# Antibody recognition of a DUF4440 domain-containing protein

The target is a DUF4440 domain-containing protein: MEPSLDTAPGLLSVLEELRRREPIFHRPEFGTRREDFERMTTEDFWETGASGQRYSRSYVLGVLDARHGHIGEDFWQTRDFRCQEIAPDNYLLTYTLVQSNRTTRRATLWRRTPDGWKIVYHQGTIVAEGR

The starting antibody Fv, numbered sequentially along each chain: VH: QVQLVQSGAEVKKPGSSVKVSCKASGYTFTKYSISWVRQAPGQGLEYLGIINTKYGVANYNEKFKGRVTITADKSTSTAYMELSSLRSEDTAVYYCAREEGNKVDNDDDFHVWGQGTMVTVSS VL: DVVMTQSPLSLPVTLGQPASISCRSSQSLLDYFDFRSLYWFQQRPGQSPRRLIYKVSNRASGVPDRFSGSGSGTDFTLKISRVEAEDVGVYYCMQSSPDISTFGQGTKLEIK

The predicted pose of the binder on its target:
């Protein structure tokens, strides 16, 4: 049975703010330079990629810096957003990312801070295909 | 048995369009992406693009953007590739192939290929 | 966007001798989005391509153990330990990518 993925009405404005920022690091309107990525992540940020590989903050920042502002030009869609407040100023955002070659489920832990939104943790999961 | 069966050979004039079909059977069509590859006579393989068959999200080789459109019809389990503004250099065999790369535990790209569709562009 | 360059483009080989085909990518296949990987295909005369090697070094089902793949980063190699008559054809490397996959130019293997 599929889950119910409703966002509480009191969180709809938070949902709108956060969905504009997803997929993480792929929204040039929020910055394309290393310093922007530093600002949008917590010091202890890390992530699990959709393949299951784990990436430290320093590794991720290095990869993003090496892009020199170039973001891939493929089409993608996001859907099935749900936002939960799991602690004061800490939100779990979940959604589906559709790419041409795969579909993944994403979870991002966002923190609202005086300096803006920061990513605490991100995880991707490839949607498994049955035979 | 997983199978991709393509439409028959076509002869086209320069400036026209061609639409090649790729009918899938033996599996759940929407669970795997379909890619398109071509091969001009005596030449190598050239990737055209790919489509997520469940949601219809497609990406194209930059060389062919603006001329190629890849679509999928879930109700008939059929993918299509349409190439417009045909030129003589578009003469090639066109293949569809099923991607296997959407699995967490085993990434087997290009596992199943269609038989190929010869498209000849001549005046 | 990733260019794959094969060497040599033509490979005449004596039966029973080894053969080696090189493939180089314009970008490392070990980046942050580690979905990029290297594949080898064989196309015999008059046939559709078939998969030989997936994810650099894994032989596809039904592929003889005389075929092996190796490499990392930007440099990859397909080896045939002892060439047989049935190995005649064109060999392609391909990088797989979430964006767009790309093929090398092909290496035509012929028996001398």
């Amino acid at each position: 049975m599929e889950p119910s993925l409703d966002t509480a009405p009191g969180l709809l404005s938070v949902l709108e703010e956060l969905r504009r920022r997803e997929p993480i690091f792929h929204r040039p309107e929020f910055g394309t330079r290393r310093e922007d990525f530093e600002r949008m992540t917590t010091e202890d940020f890390w992530e699990t990629g959709a393949s299951g590989q784990r990436y430290s903050r320093s590794y991720v920042l290095g990869v993003l810096d090496a892009r020199h502002g170039h973001i891939g030009e493929d089409f993608w869609q996001t859907r099935d957003f749900r936002c939960q407040e799991i602690a004061p100023d800490n939100y779990l955002l979940t959604y589906t990312l559709v790419q041409s070659n795969r579909t993944t489920r994403r979870a991002t832990l966002w923190r609202r801070t005086p300096d803006g939104w920061k990513i605490v943790y991100h995880q991707g999961t490839i949607v498994a295909e049955g035979r | 048995q997983v199978q991709l069966v393509q439409s028959g050979a076509e002869v086209k004039k320069p400036g026209s369009s061609v639409k090649v079909s790729c009918k899938a059977s033996g599996y759940t069509f929407t669970k795997y992406s379909i890619s398109w590859v071509r091969q001009a006579p005596g030449q190598g393989l050239e990737y055209l693009g790919i489509i997520n068959t469940k949601y219809g999200v497609a990406n194209y080789n930059e060389k062919f953007k603006g001329r190629v459109t890849i679509t999928a019809d879930k109700s008939t389990s059929t993918a299509y590739m349409e190439l417009s503004s045909l030129r003589s250099e578009d003469t090639a065999v066109y293949y569809c192939a099923r991607e296997e790369g959407n699995k967490v535990d085993n990434d087997d790209d290009f596992h199943v290929w269609g038989q190929g569709t010869m498209v000849t562009v001549s005046s | 966007d990733v260019v794959m360059t094969q060497s040599p483009l033509s490979l005449p080989v004596t039966l029973g001798q080894p053969a080696s085909i090189s493939c180089r990518s314009s970008q490392s296949l070990l980046d942050y989005f580690d979905f990029r990987s290297l594949y080898w295909f064989q196309q015999r005369p008059g046939q559709s391509p078939r998969r030989l090697i997936y994810k650099v070094s894994n032989r596809a089902s039904g592929v003889p153990d005389r075929f092996s793949g190796s490499g990392s980063g930007t440099d990859f190699t397909l080896k045939i330990s002892r060439v047989e008559a049935e190995d005649v054809g064109v060999y392609y490397c391909m990088q797989s990518s979430p964006d767009i996959s790309t093929f090398g130019q092909g290496t035509k293997l012929e028996i001398k």

All structures and binding effects described here are computed predictions, and none has been measured.

## The heavy-chain CDR-H2 edge

In round 1, heavy-chain N59S + light-chain S97N is predicted to be neutral for affinity, so the starting design remains the parent, the best design so far. Heavy-chain Asn59 rests against target Asp74 and Ser100, hydrogen-bonding to Ser100 and the Phe75 backbone. The shorter serine keeps only the Ser100 bond. Light-chain position 97 loses its backbone bond to target Asn101, while light-chain Leu30 gains contact with target Val63. The lost bonds appear dispensable or compensated.

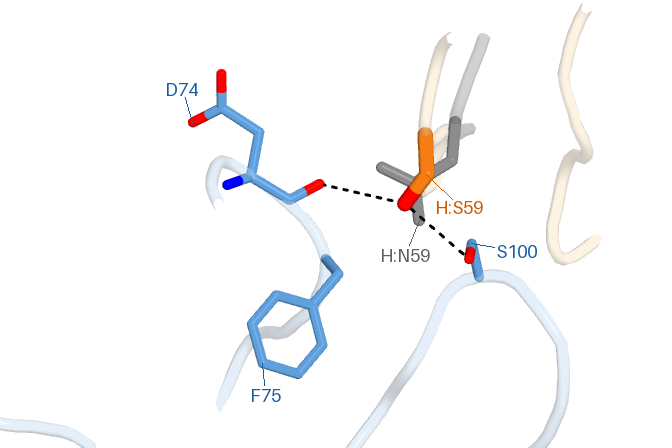
Heavy-chain N59S, with the old side chain gray, the new one orange, and target Asp74, Phe75 and Ser100 blue. In every panel, a dashed line is a polar contact in that particular model; the text counts only contacts that most of the models share.

In round 2, the heavy-chain I51V + N59Y variant is expected to bind far less tightly than the parent and is dropped. Heavy-chain Ile51 only grazes target Ser100, whereas Asn59 is closely engaged. A site that accepts serine may lack room for tyrosine, but the variant cannot be placed reliably on the target, and neither mutation is tested alone.

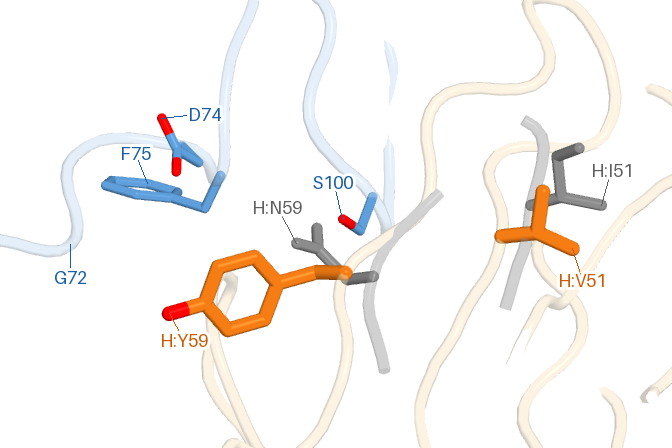
Heavy-chain I51V + N59Y beside target Asp74, Phe75 and Ser100.

## The light-chain CDR-L1 tip

With light-chain Y32L + D34F in round 3, predicted binding goes down, and the parent stands. Light-chain Tyr32 lies against target Tyr55, Tyr59, Val60 and Val63. Leucine keeps these hydrophobic contacts, but the hydrogen bonds to target Glu47 and Tyr55 disappear. Light-chain Phe34 reaches target His26, where aspartate had no stable partner, apparently without making up the loss.

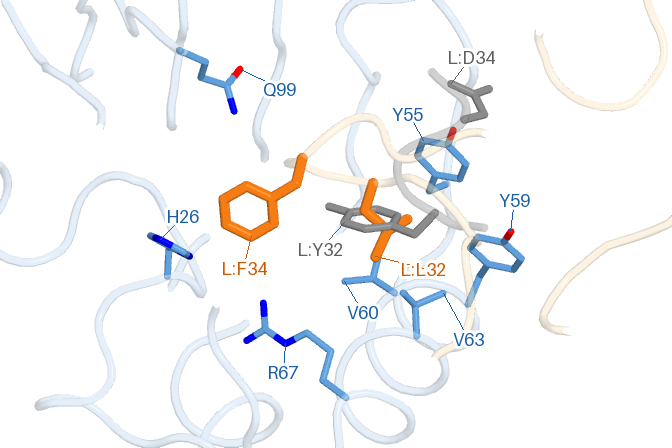
Light-chain Y32L + D34F with target His26, Tyr55, Tyr59, Val60 and Val63.

For the binder carrying light-chain F33D + D34H in round 4, modelled association is favored over the parent, and both mutations are carried forward. Light-chain His34 takes over the contact with target His26 from Phe33 and adds a hydrogen bond. The new Asp33 brushes target Arg102 and Arg106. Either the added bond or the complementary charge could account for the gain.

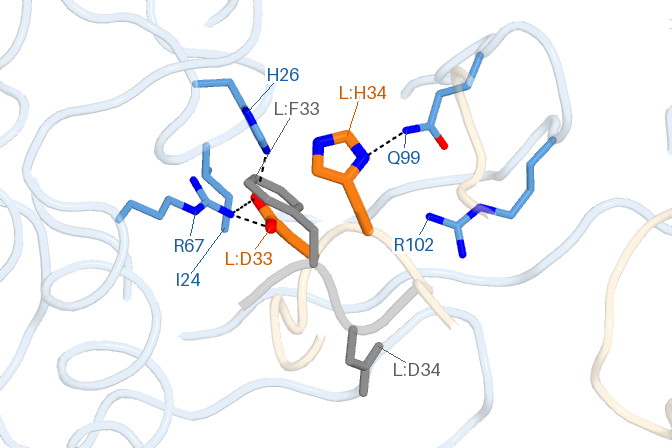
Light-chain F33D + D34H with target Ile24, His26 and Arg102, the old binder overlaid on the new pose.

## Around the target's Ser100–Asn101 loop

Relative to the parent, heavy-chain K103S + light-chain S97I in round 5 is predicted to bind about the same and is not kept. Heavy-chain Lys103 has no stable partner, and serine only skims target Ile126 and Arg131. Light-chain position 97 gives up a marginal contact with target Asn101. Both mutated positions seem peripheral.

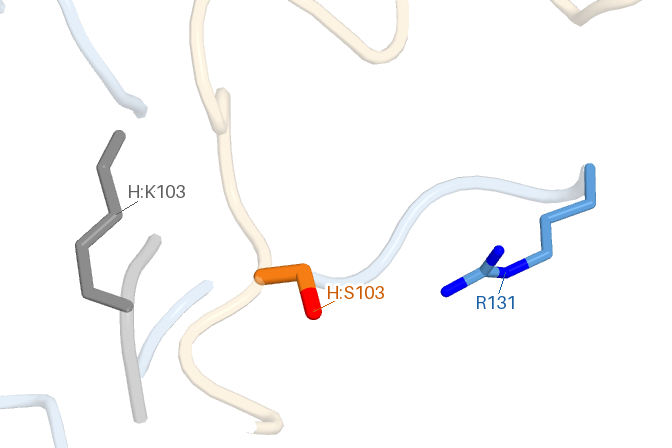
Heavy-chain K103S near target Arg131, the old binder overlaid on the new pose.

In round 6, heavy-chain S33K + Y55V sharply reduces predicted affinity and is discarded. Heavy-chain Ser33 hydrogen-bonds to the target Ser100 backbone, while heavy-chain Tyr55 covers target Arg79, Val98 and Thr103. No reliable bound structure emerges for the variant. Lysine may crowd the loop, and valine may leave the aromatic ring's footprint unfilled.

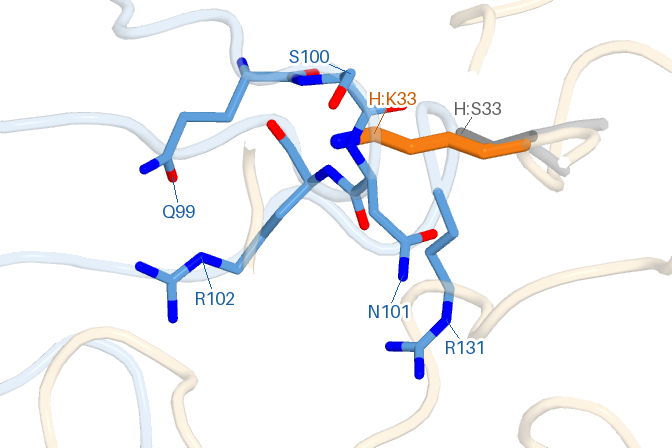
Heavy-chain S33K overlaid on the parent's pose, with target Gln99, Ser100, Asn101 and Arg102.

## CDR-L1 and the neighboring CDR3 loops

In round 7, the light-chain H34D + F35Y variant is expected to bind more tightly and becomes the parent. Light-chain position 34 leaves target His26 and, as aspartate, hydrogen-bonds to target Tyr55 and the backbone of Ala50, Ser51 and Gly52. Backbone amides in a turn are well suited to cradling a carboxylate. Light-chain Tyr35 meets target Gln99, Asn101 and Arg102 and bonds to Asn101, where phenylalanine only grazed Arg102. The starting design also has Asp34, without this network, so its fit probably depends on its neighbors.

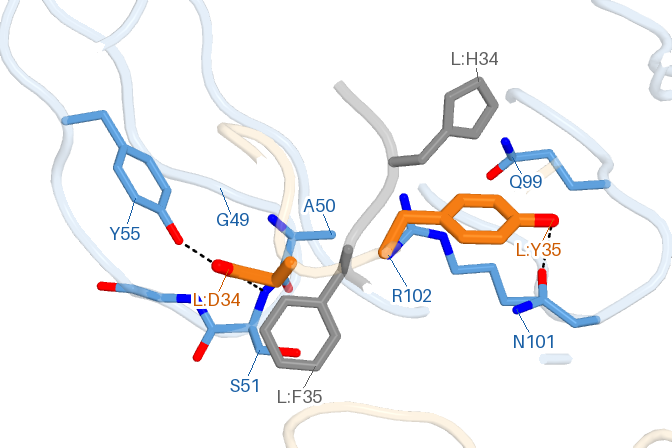
Light-chain H34D + F35Y with target Gly49 to Gly52, Tyr55, Asn101 and Arg102, the old binder overlaid on the new pose.

With heavy-chain E100W + light-chain D34K in round 8, computed binding falls steeply, and the parent stays. Light-chain Lys34 forms a salt bridge with target Asp74 but abandons the turn, plausibly because lysine cannot accept hydrogen bonds from backbone amides. Heavy-chain position 100 goes from no stable contact to a faint one with target Asn101, though the bulk of tryptophan may also contribute.

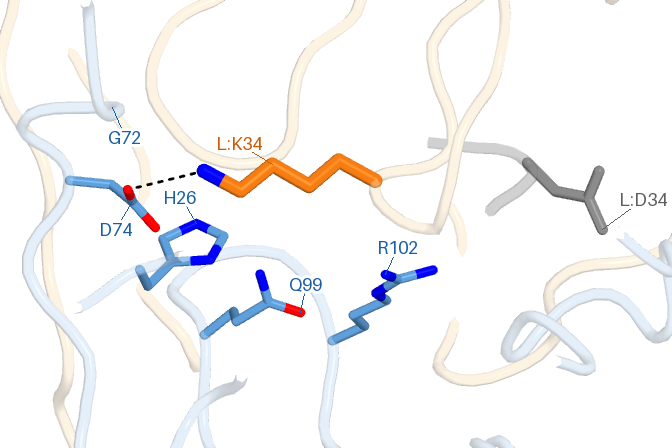
Light-chain D34K with target His26, Asp74 and Arg102, the old binder overlaid on the new pose.

For the binder carrying heavy-chain K103H + light-chain P98N in round 9, predicted association is on par with the parent, which is retained. Heavy-chain position 103 exchanges contact with target Ser51 for a slight touch on Ile126. Light-chain position 98 moves from the fringe of target Glu73 and Asp74 onto Trp76. These exchanges appear to matter little.

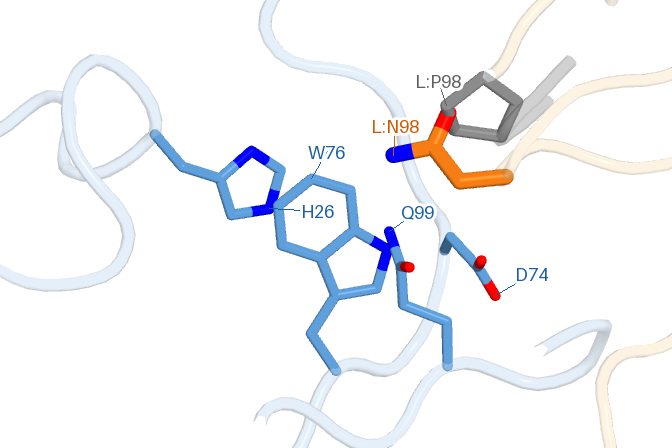
Light-chain P98N with target His26, Asp74, Trp76 and Gln99.

Relative to the parent, heavy-chain K103T + light-chain D34S in round 10 is predicted to bind worse and is set aside. Short, neutral light-chain Ser34 only skims target Ser51, Tyr55 and Arg102, with none of aspartate's hydrogen bonds. Heavy-chain position 103 loses target Ser51, as it does without evident cost in round 9, so the missing carboxylate is the likelier cause.

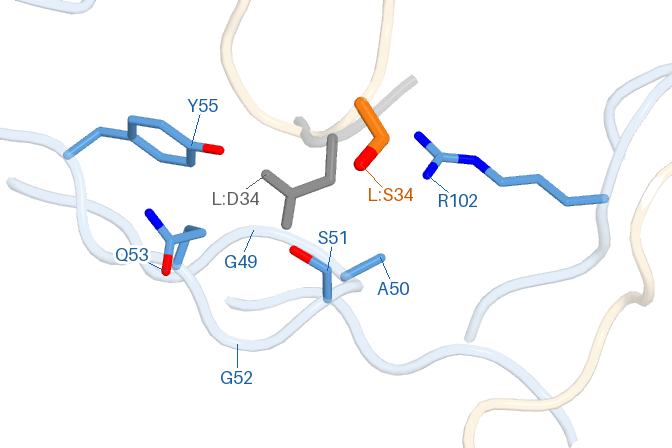
Light-chain D34S with target Gly49 to Gln53, Tyr55 and Arg102.

In round 11, heavy-chain S33G + light-chain D33L greatly reduces modelled affinity and is rejected. In the parent, light-chain Asp33 now forms salt bridges with target Arg102 and Arg106 and bonds to the Ala50 backbone. Leucine instead lies against target Val63, Leu64 and Arg67, and the pose shifts. On the heavy chain, glycine loses serine's bonds to the backbone of target Ser100 and Asn101. Each chain gives up a polar anchor, and either loss could dominate.

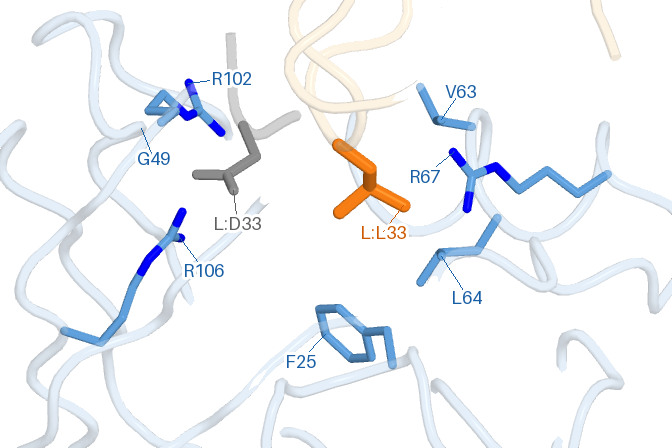
Light-chain D33L with target Val63, Leu64, Arg67, Arg102 and Arg106.

## Beside target Asn101 and Arg102

In round 12, the heavy-chain K31R + light-chain Y35L variant is expected to bind about as tightly as the parent and is not adopted. Heavy-chain Arg31 extends the contact with target Glu129 to Gly130 and the like-charged Arg131. Light-chain Leu35 keeps only target Arg102, suggesting that tyrosine's ring and its bond to Asn101 are not essential.

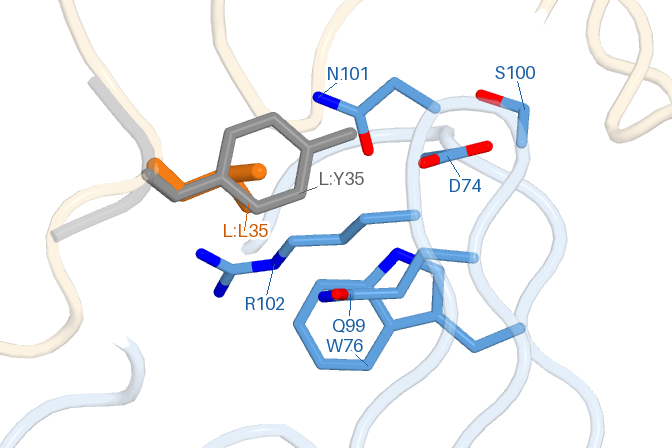
Light-chain Y35L with target Gln99, Ser100, Asn101 and Arg102.

With heavy-chain G101T + light-chain Y35G in round 13, predicted binding goes up, giving a new parent. Heavy-chain Thr101 contacts target Asn101, where glycine had no stable partner, while light-chain Gly35 sheds nearly all of tyrosine's contacts. Light-chain Asp33 and Asp34 gain hydrogen bonds to the backbone of target Ala50 and Gln53 respectively, although Asp34 loses its bond to Arg102. Glycine may let the loop settle against the turn, but its effect cannot be separated from threonine's.

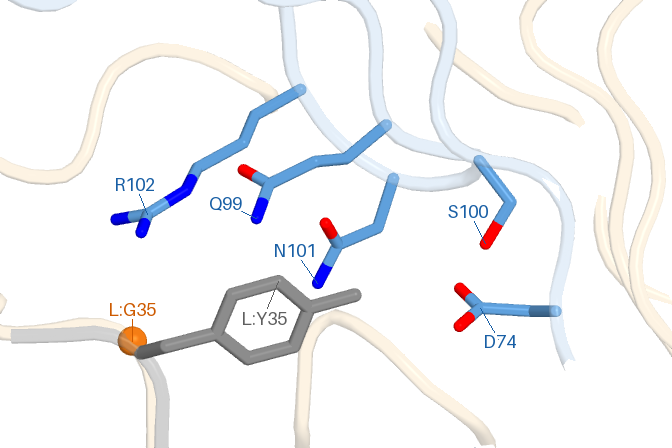
Light-chain Y35G with target Gln99, Ser100, Asn101 and Arg102.

## CDR-H2 on the target's strands

For the binder carrying heavy-chain V57I + light-chain L30F in round 14, computed association is strongly disfavored, and the parent stands. Heavy-chain Ile57 keeps target Gln77 and Val98 but trades Gln99 and Ser100 for Phe75. Light-chain Phe30 reaches target Ala66, where leucine only grazed the helix, and light-chain Asp31 loses its salt bridge with target Arg67. Added bulk may displace both loops, though the contacts only partly explain so large a drop.

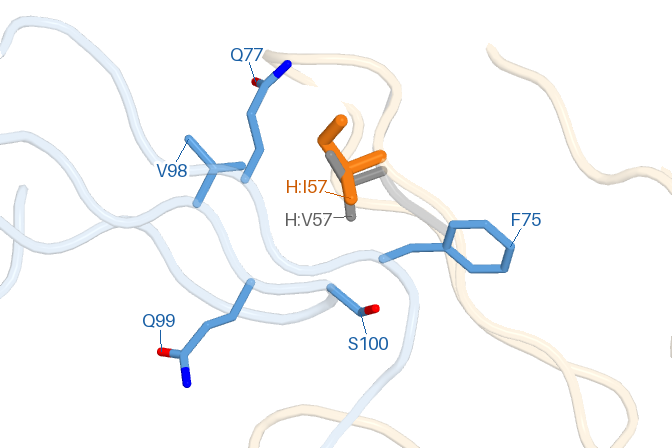
Heavy-chain V57I with target Phe75, Gln77, Val98, Gln99 and Ser100.

Relative to the parent, heavy-chain N52W + E100L in round 15 is predicted to bind far worse and is not kept. Heavy-chain Asn52 hydrogen-bonds to target Thr103 and the backbone of Gln99 and Ser100. Tryptophan rests on target Val98 and Thr103 with none of those bonds. Heavy-chain position 100 loses only a faint contact with target Asn101, which points toward N52W, although both rounds that replace Glu100 fare badly.

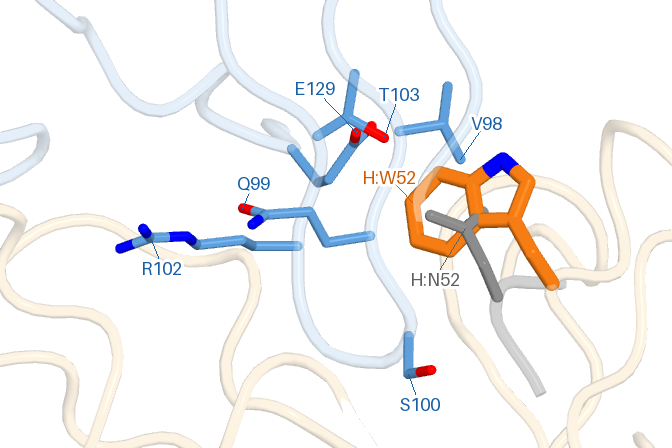
Heavy-chain N52W with target Val98, Gln99, Ser100 and Thr103.

## The assembled interface

The best design overall comes from round 13: VH: QVQLVQSGAEVKKPGSSVKVSCKASGYTFTKYSISWVRQAPGQGLEYLGIINTKYGVANYNEKFKGRVTITADKSTSTAYMELSSLRSEDTAVYYCAREETNKVDNDDDFHVWGQGTMVTVSS VL: DVVMTQSPLSLPVTLGQPASISCRSSQSLLDYDDGRSLYWFQQRPGQSPRRLIYKVSNRASGVPDRFSGSGSGTDFTLKISRVEAEDVGVYYCMQSSPDISTFGQGTKLEIK

It differs from the start by heavy-chain G101T and light-chain F33D + F35G. It is predicted to bind far better, with a confidently modelled interface.

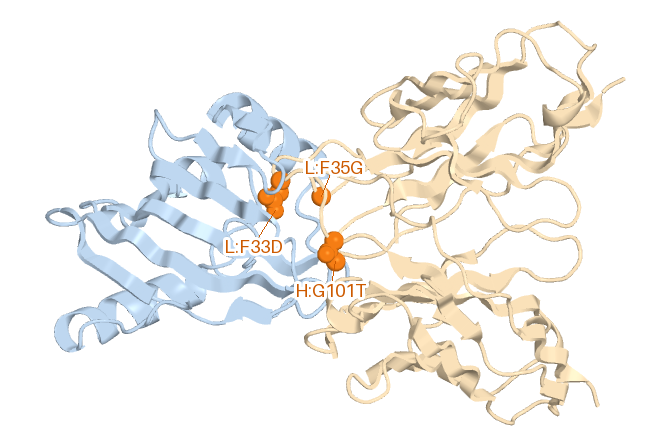
The final complex, with the target pale blue, the binder pale orange and side chains that differ from the start as orange spheres.

On the light chain, the predictions favor two adjacent carboxylates: Asp33 for target Arg102 and Arg106, and Asp34 for the target backbone from Ala50 to Gln53. Beside them, aromatic Tyr32 covers the target's helix and Asp31 pairs with target Arg67. Light-chain position 35 needs no large side chain, and glycine there is favored together with heavy-chain Thr101.

On the heavy chain, they favor compact polar residues, Ser33 and Asn52, that bond to the backbone around target Ser100, with Tyr55 and Val57 covering the adjoining strands. Position 59 accepts asparagine or serine.

The disfavored variants lose either light-chain carboxylate, replace heavy-chain Ser33, or add bulk at heavy-chain positions 52, 57 or 59. Because the mutations come in pairs, these preferences for individual positions remain inferences.